Shaping a nanobody against a DUF4936 family protein

The target is a DUF4936 family protein from Oxalobacteraceae, possibly a single domain of it. The site of interest spans two helical stretches and their neighboring loops.

Target sequence: MDLYIYYRVGTAQAISLFGKIKGVQAMLQARLGIAGALKRRPGEQDGLQTWMEIYPDIPPAQADAFSRTLAQALADCGAADLISGERHVEQFEDVAPCA

Starting binder, a 119-residue nanobody: QVQLQESGGGLVQAGGSLRLSCAASGITLKIPTIAWYRQTPGKQRERIAIIYLNGRIKYVDSVKGRFTISRDDAKNTMYLQMNSLIPEDTAVYYCNLVSVDSHGIEDFWGRGTQVTVSS

Numbering runs sequentially along each chain, not by an antibody scheme. The site covers the target's Met27 to Ile34 and Asp57 to Gln72. Every structure and every change in binding here is computed, and none is measured. Mutations are always in the binder, and each variant is built on, and compared with, the best design so far. At first that is the starting nanobody, which the model cannot place reliably on the target.

Q: The first variant combines I31L, I50R and D101K, one in each binding loop (CDR). None of the old residues has known contacts. Is predicted binding better or worse?

A: Worse. The binder's position remains uncertain, so contacts cannot explain the drop.

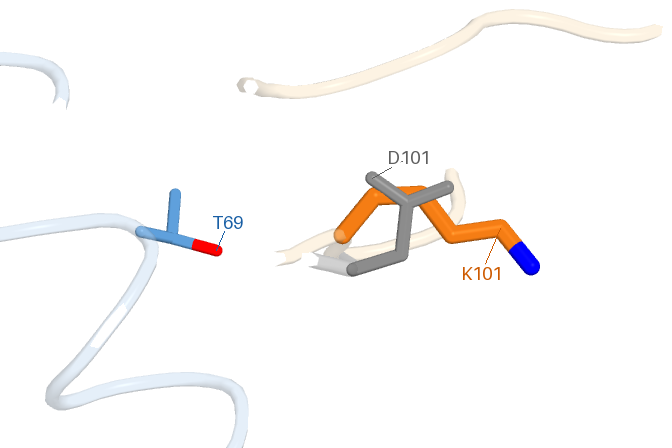
D101K near the target's Thr69, with the old side chain gray, the new one orange and target residues blue. The close-ups each come from a single predicted structure, whose polar contacts are dashed; the discussion ignores those that don't recur across predictions.

Q: Assume T33W in CDR1 and Y52L in CDR2 are introduced, again at residues with no known partners. Is binding predicted to drop?

A: Yes. One side chain grows and the other loses its ring, but with no dependable structure, neither can be blamed.

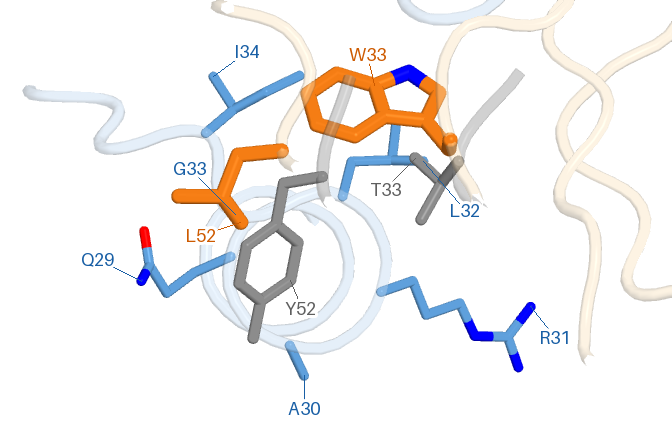
Y52L and T33W beside the target's Gln29 to Ile34.

Q: V98F and G104Y put two aromatic rings into CDR3, whose contacts are also unknown. What happens to target engagement?

A: Probably no change. The binder still has no settled position, and the starting design stays.

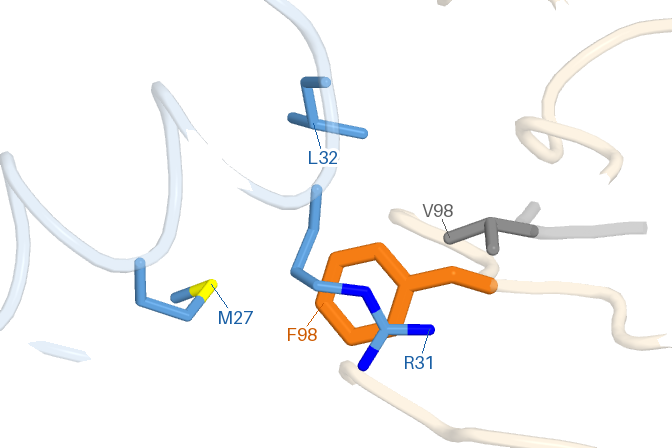
V98F with the target's Met27, Arg31 and Leu32.

Q: T33V swaps a hydroxyl for a methyl group at Thr33, which has no established partner. Does the modelled binder hold the target better or worse?

A: Far better, and T33V is carried forward. The binder now docks convincingly, with Val33 against the target's Leu32. Threonine and valine are nearly the same shape, so the likely gain comes from offering that leucine a fully nonpolar neighbor.

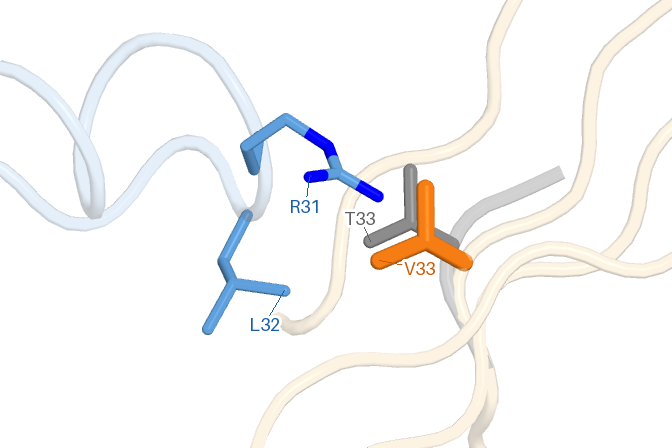
T33V with the target's Arg31 and Leu32.

Q: Suppose V33W replaces the valine resting on the target's Leu32. Is binding predicted to fall?

A: Yes, steeply, and the docking becomes unreliable again. Tryptophan is hydrophobic too, but probably much too large for this space.

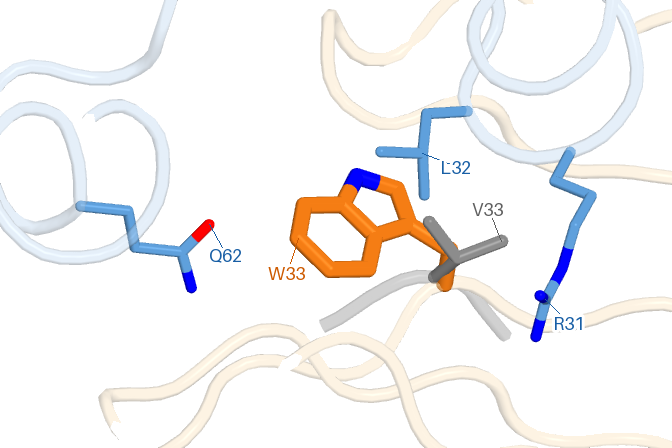
V33W with the target's Arg31, Leu32 and Gln62.

Q: Next come I31W and L53V. Ile31 grazes the target's Ala61 and Gln62, while Leu53 makes a backbone-to-backbone hydrogen bond with Leu32 and lies against Leu32, Ile34, Pro59 and Gln62. How does engagement respond?

A: It is probably weaker. Trp31 settles against the target's Pro59, Ala61 and Gln62, and Val53 keeps everything except Gln62. The shorter valine may fill its spot less well, or the tryptophan may crowd it.

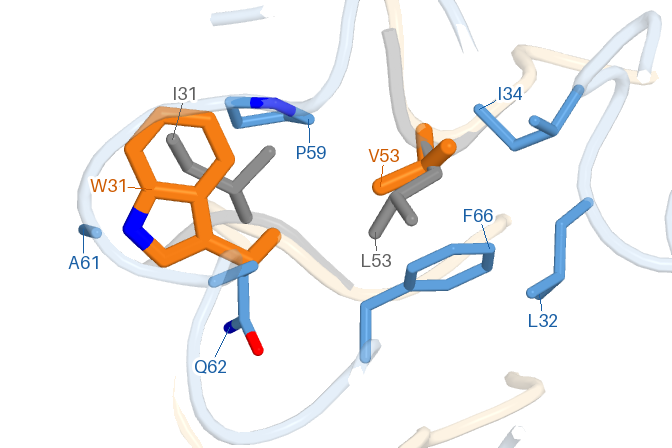
L53V and I31W with the target's Leu32, Ile34, Pro59, Ala61, Gln62 and Phe66.

Q: D101W, S102N and D107N all alter CDR3. Asp101 hydrogen bonds through its backbone to the target's Thr69, Ser102 leans on Arg68, and Asp107 forms a salt bridge with Arg31. Is predicted binding better or worse?

A: Worse. Trp101 finds no lasting partner, Asn102 only brushes Arg68 and Thr69, and uncharged Asn107 just skims Arg31. A new backbone hydrogen bond between the binder's Lys30 and the target's Gln62 apparently cannot cover these losses.

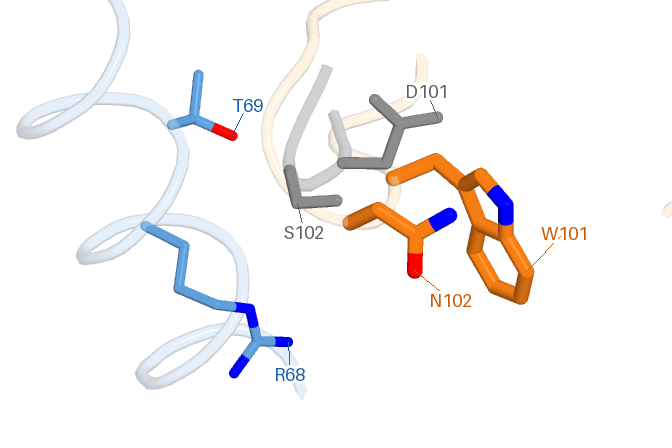
S102N and D101W with the target's Arg68 and Thr69.

Q: Assume Y52F and D101T go in together. Tyr52 sits against the target's Leu32 and Gly33, and Asp101 has its backbone bond to Thr69. Is binding predicted to drop?

A: No, it is predicted to rise, and both mutations are kept. Phe52 adds contact with the target's Arg31, while Thr101 preserves the backbone bond. Shedding a hydroxyl or a charge could make the interface easier to bury, but the two effects cannot be separated.

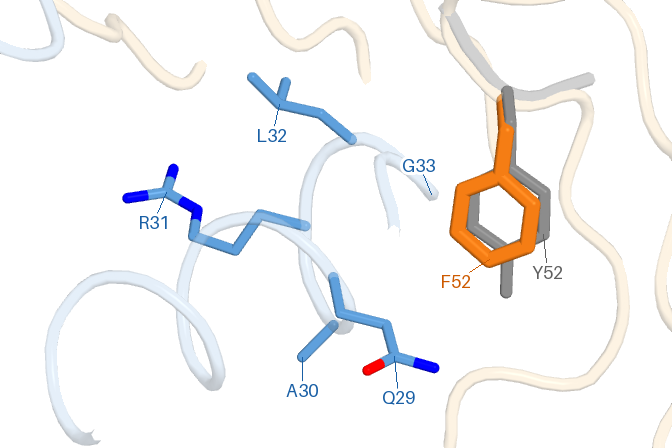
Y52F beside the target's Gln29 to Gly33.

Q: Now consider P32F, V100E and I105L. Pro32 has no regular partner, Val100 touches the target's Leu32 and Ala65, and Ile105 touches Met27, Leu32 and Thr69. What follows for engagement?

A: It is probably stronger, and all three carry forward. Phe32 reaches the target's Leu32, Gln62, Ala65 and Thr69. Glu100 leaves Leu32, keeps Ala65 and forms a salt bridge with Arg68, while Leu105 trades Met27 for Arg31.

Elsewhere, the binder's Lys30 picks up Ala65 and its Leu53 picks up Gln62 and Phe66, although Thr101 and Ser102 let go of Thr69 and Arg68. A ring bridging both helices and a new charge pair are plausible causes, but neither is tested alone.

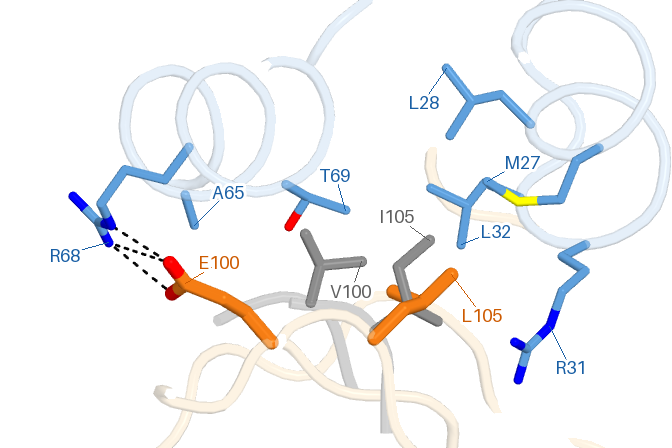
I105L and V100E with target residues including Met27, Arg31, Leu32, Ala65, Arg68 and Thr69.

Q: K30N and F52Y change a lysine lying along the target's Gln62 and Ala65, and a ring on Leu32 and Gly33. Is modelled binding better or worse?

A: Neither; it looks about equal, so the best design so far stands. Asn30 retains only Ala65, and Tyr52 matches the phenylalanine's contacts. The hydroxyl seems to matter little here, hinting that D101T contributed to the earlier gain.

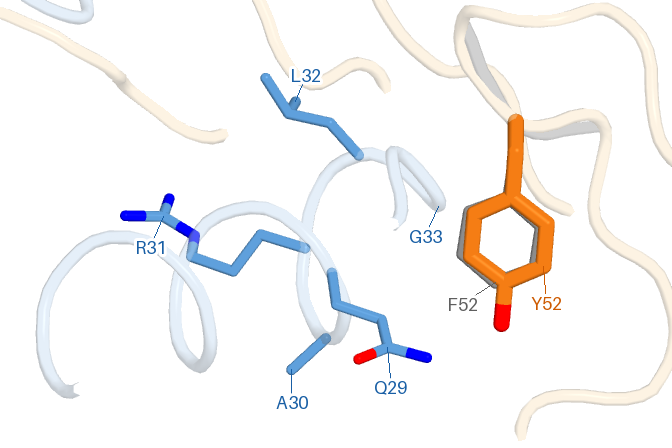
F52Y beside the target's Gln29 to Gly33.

Q: Suppose V33I and L105F enlarge two side chains that touch the target's Leu32, with Leu105 also meeting Arg31 and Thr69. Is binding predicted to drop?

A: Yes, sharply, and the model can no longer place the binder with confidence. Crowding around Leu32 is a reasonable guess, though either mutation could be responsible.

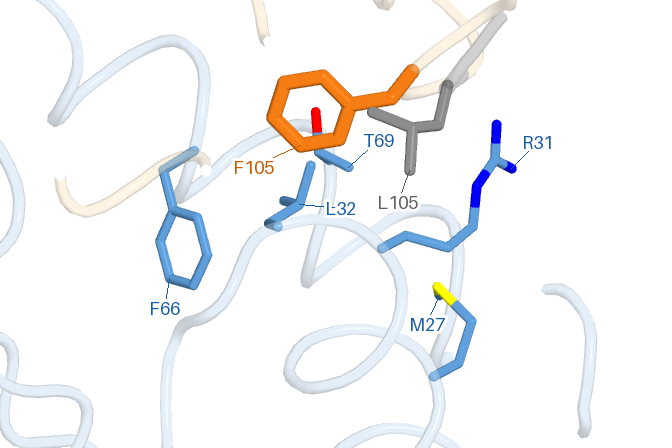
L105F laid onto the earlier design's pose, with the target's Met27, Arg31, Leu32, Phe66 and Thr69.

Q: E106R reverses the charge of a CDR3 residue that only grazes the target's Arg31. What does that mean for engagement?

A: It is probably much weaker. Arg106 has no stable partner, and CDR1 loosens too: Lys30 loses the target's Ala65, and Phe32 loses Leu32 and Gln62. So light a contact hardly explains this. Repulsion from the target's arginines, or a reshaped CDR3, may shift the whole binder.

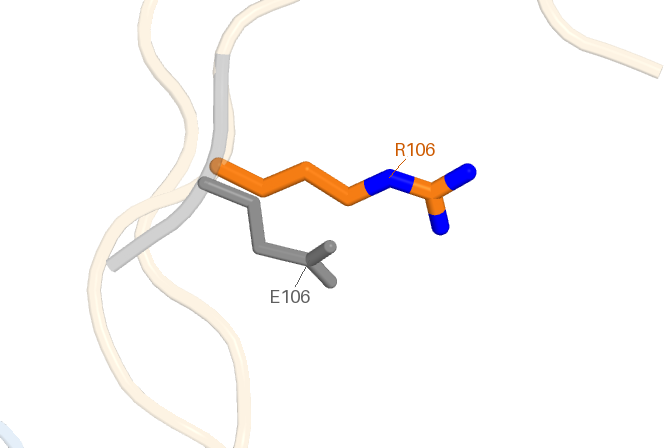
E106R, with no target residue close enough to be drawn.

Q: This variant carries I31L, F52S and L105Y. Ile31 bonds through its backbone to the target's Gln62, Phe52 covers Leu32 and Gly33, and Leu105 meets Arg31, Leu32 and Thr69. Is predicted binding better or worse?

A: Far worse, with no trustworthy docking. Serine may leave a gap where the ring was, and tyrosine may overfill position 105, but the causes are tangled.

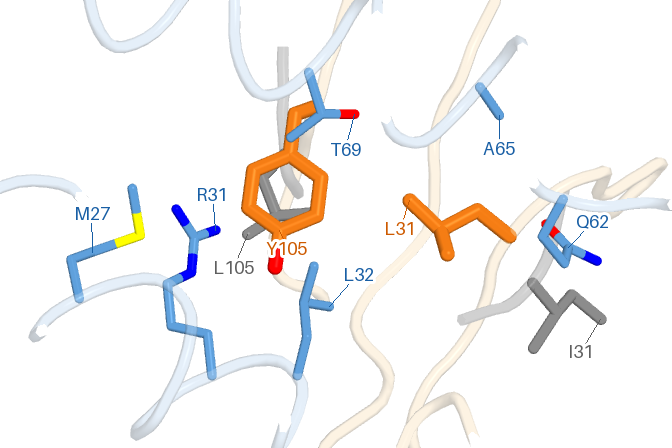
L105Y and I31L with the target's Met27, Arg31, Leu32, Gln62, Ala65 and Thr69.

Q: Assume F52Y is paired with D107E. Phe52 lies on the target's Leu32 and Gly33, and Asp107 makes the salt bridge to Arg31. Is binding predicted to fall?

A: No, it is predicted to stay level, and neither mutation is kept. Tyr52 holds the same contacts, while Glu107 only brushes Arg31. Retaining negative charge nearby may matter more than the exact salt bridge.

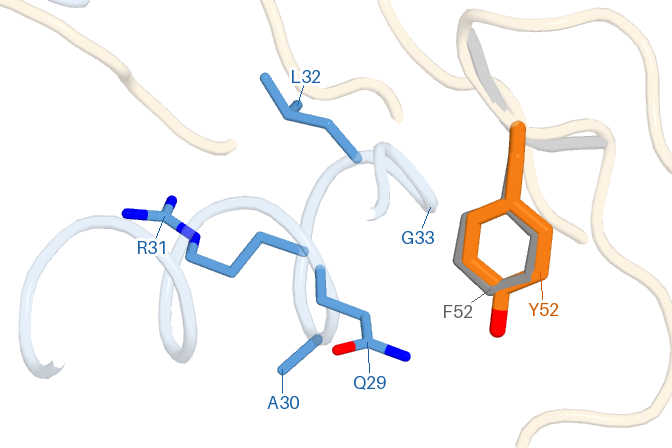
F52Y with the target's Gln29, Ala30, Arg31, Leu32 and Gly33.

Q: F52Y, L105I and D107L alter the ring over the target's Leu32 and Gly33, the leucine against Arg31, Leu32 and Thr69, and the aspartate paired with Arg31. How does engagement fare?

A: It is probably much weaker, and the binder's placement turns uncertain. Tyr52 and Ile105 both appear in earlier designs that dock, so suspicion falls on trading the acid at 107 for a greasy leucine, though that change is not isolated.

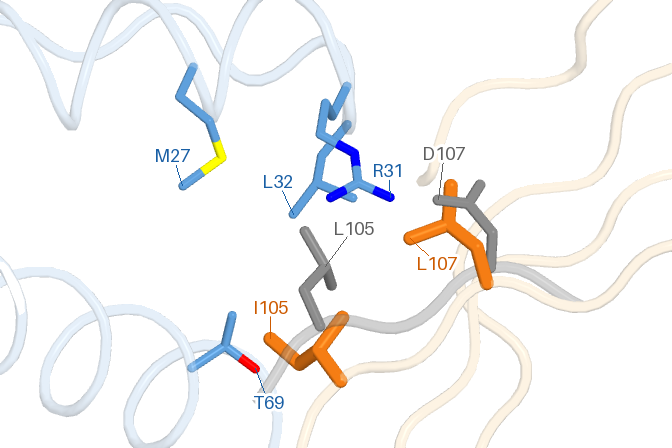
L105I and D107L laid onto the earlier design's pose, with the target's Met27, Arg31, Leu32 and Thr69.

Q: Take K30S, F52Y and E100L. Lys30 touches the target's Gln62 and Ala65, Phe52 touches Leu32 and Gly33, and Glu100 contacts Ala65 and pairs with Arg68. Is modelled binding better or worse?

A: Worse. Ser30 falls out of contact, Tyr52 keeps its partners, and Leu100 touches Ala65 and Phe66 but cannot form the salt bridge. The binder's Ile31, Arg47 and Thr101 gain contacts with the target's Gln62, Ala30 and Thr69, respectively, yet Phe32 slips off Leu32, Gln62 and Ala65. That slip and the missing charge pair probably outweigh the gains.

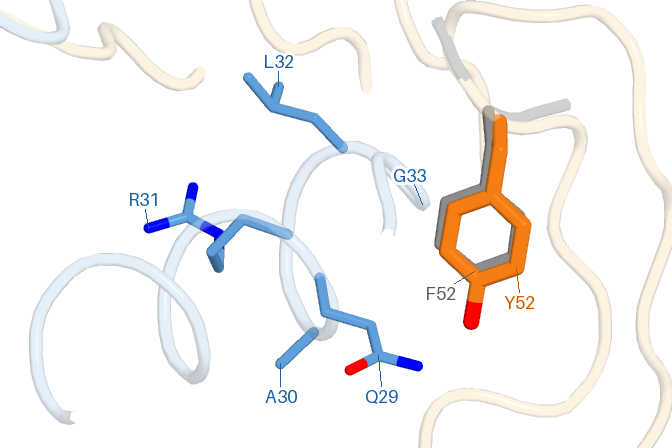
F52Y next to the target's Gln29 to Gly33.

The best design overall carries P32F, T33V, Y52F, V100E, D101T and I105L. It has a confidently modelled interface and is predicted to bind far better than the start.

Final sequence: QVQLQESGGGLVQAGGSLRLSCAASGITLKIFVIAWYRQTPGKQRERIAIIFLNGRIKYVDSVKGRFTISRDDAKNTMYLQMNSLIPEDTAVYYCNLVSETSHGLEDFWGRGTQVTVSS

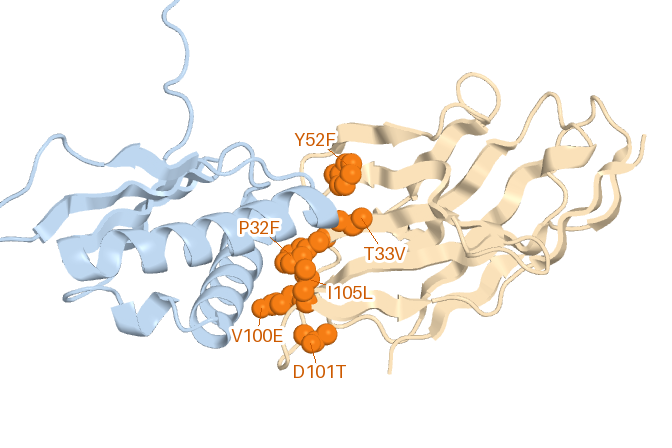
The whole final complex, with the target pale blue, the binder pale orange and side chains that differ from the start as orange spheres.

The predictions favor a snug hydrophobic collar around the target's Leu32, made of the binder's Phe32, Val33, Phe52, Leu53 and Leu105. The clearest preference is for small, nonpolar valine at 33. Position 52 accepts phenylalanine or tyrosine, while leucine at 53 adds a backbone bond and reaches toward the target's Phe66. Alongside, the binder's Ile31 and Asn54 hydrogen bond with the target's Gln62 and Gly33.

At the rim, the predictions favor acids: Glu100 facing the target's Arg68, aspartate or glutamate at 107 near Arg31, and Glu106 left in place. They argue against threonine or tryptophan at 33 and arginine at 106. Less firmly, since these changes come only in combinations, they also discourage rings at 105, losing the ring at 52, and stripping the charge from 100 or 107.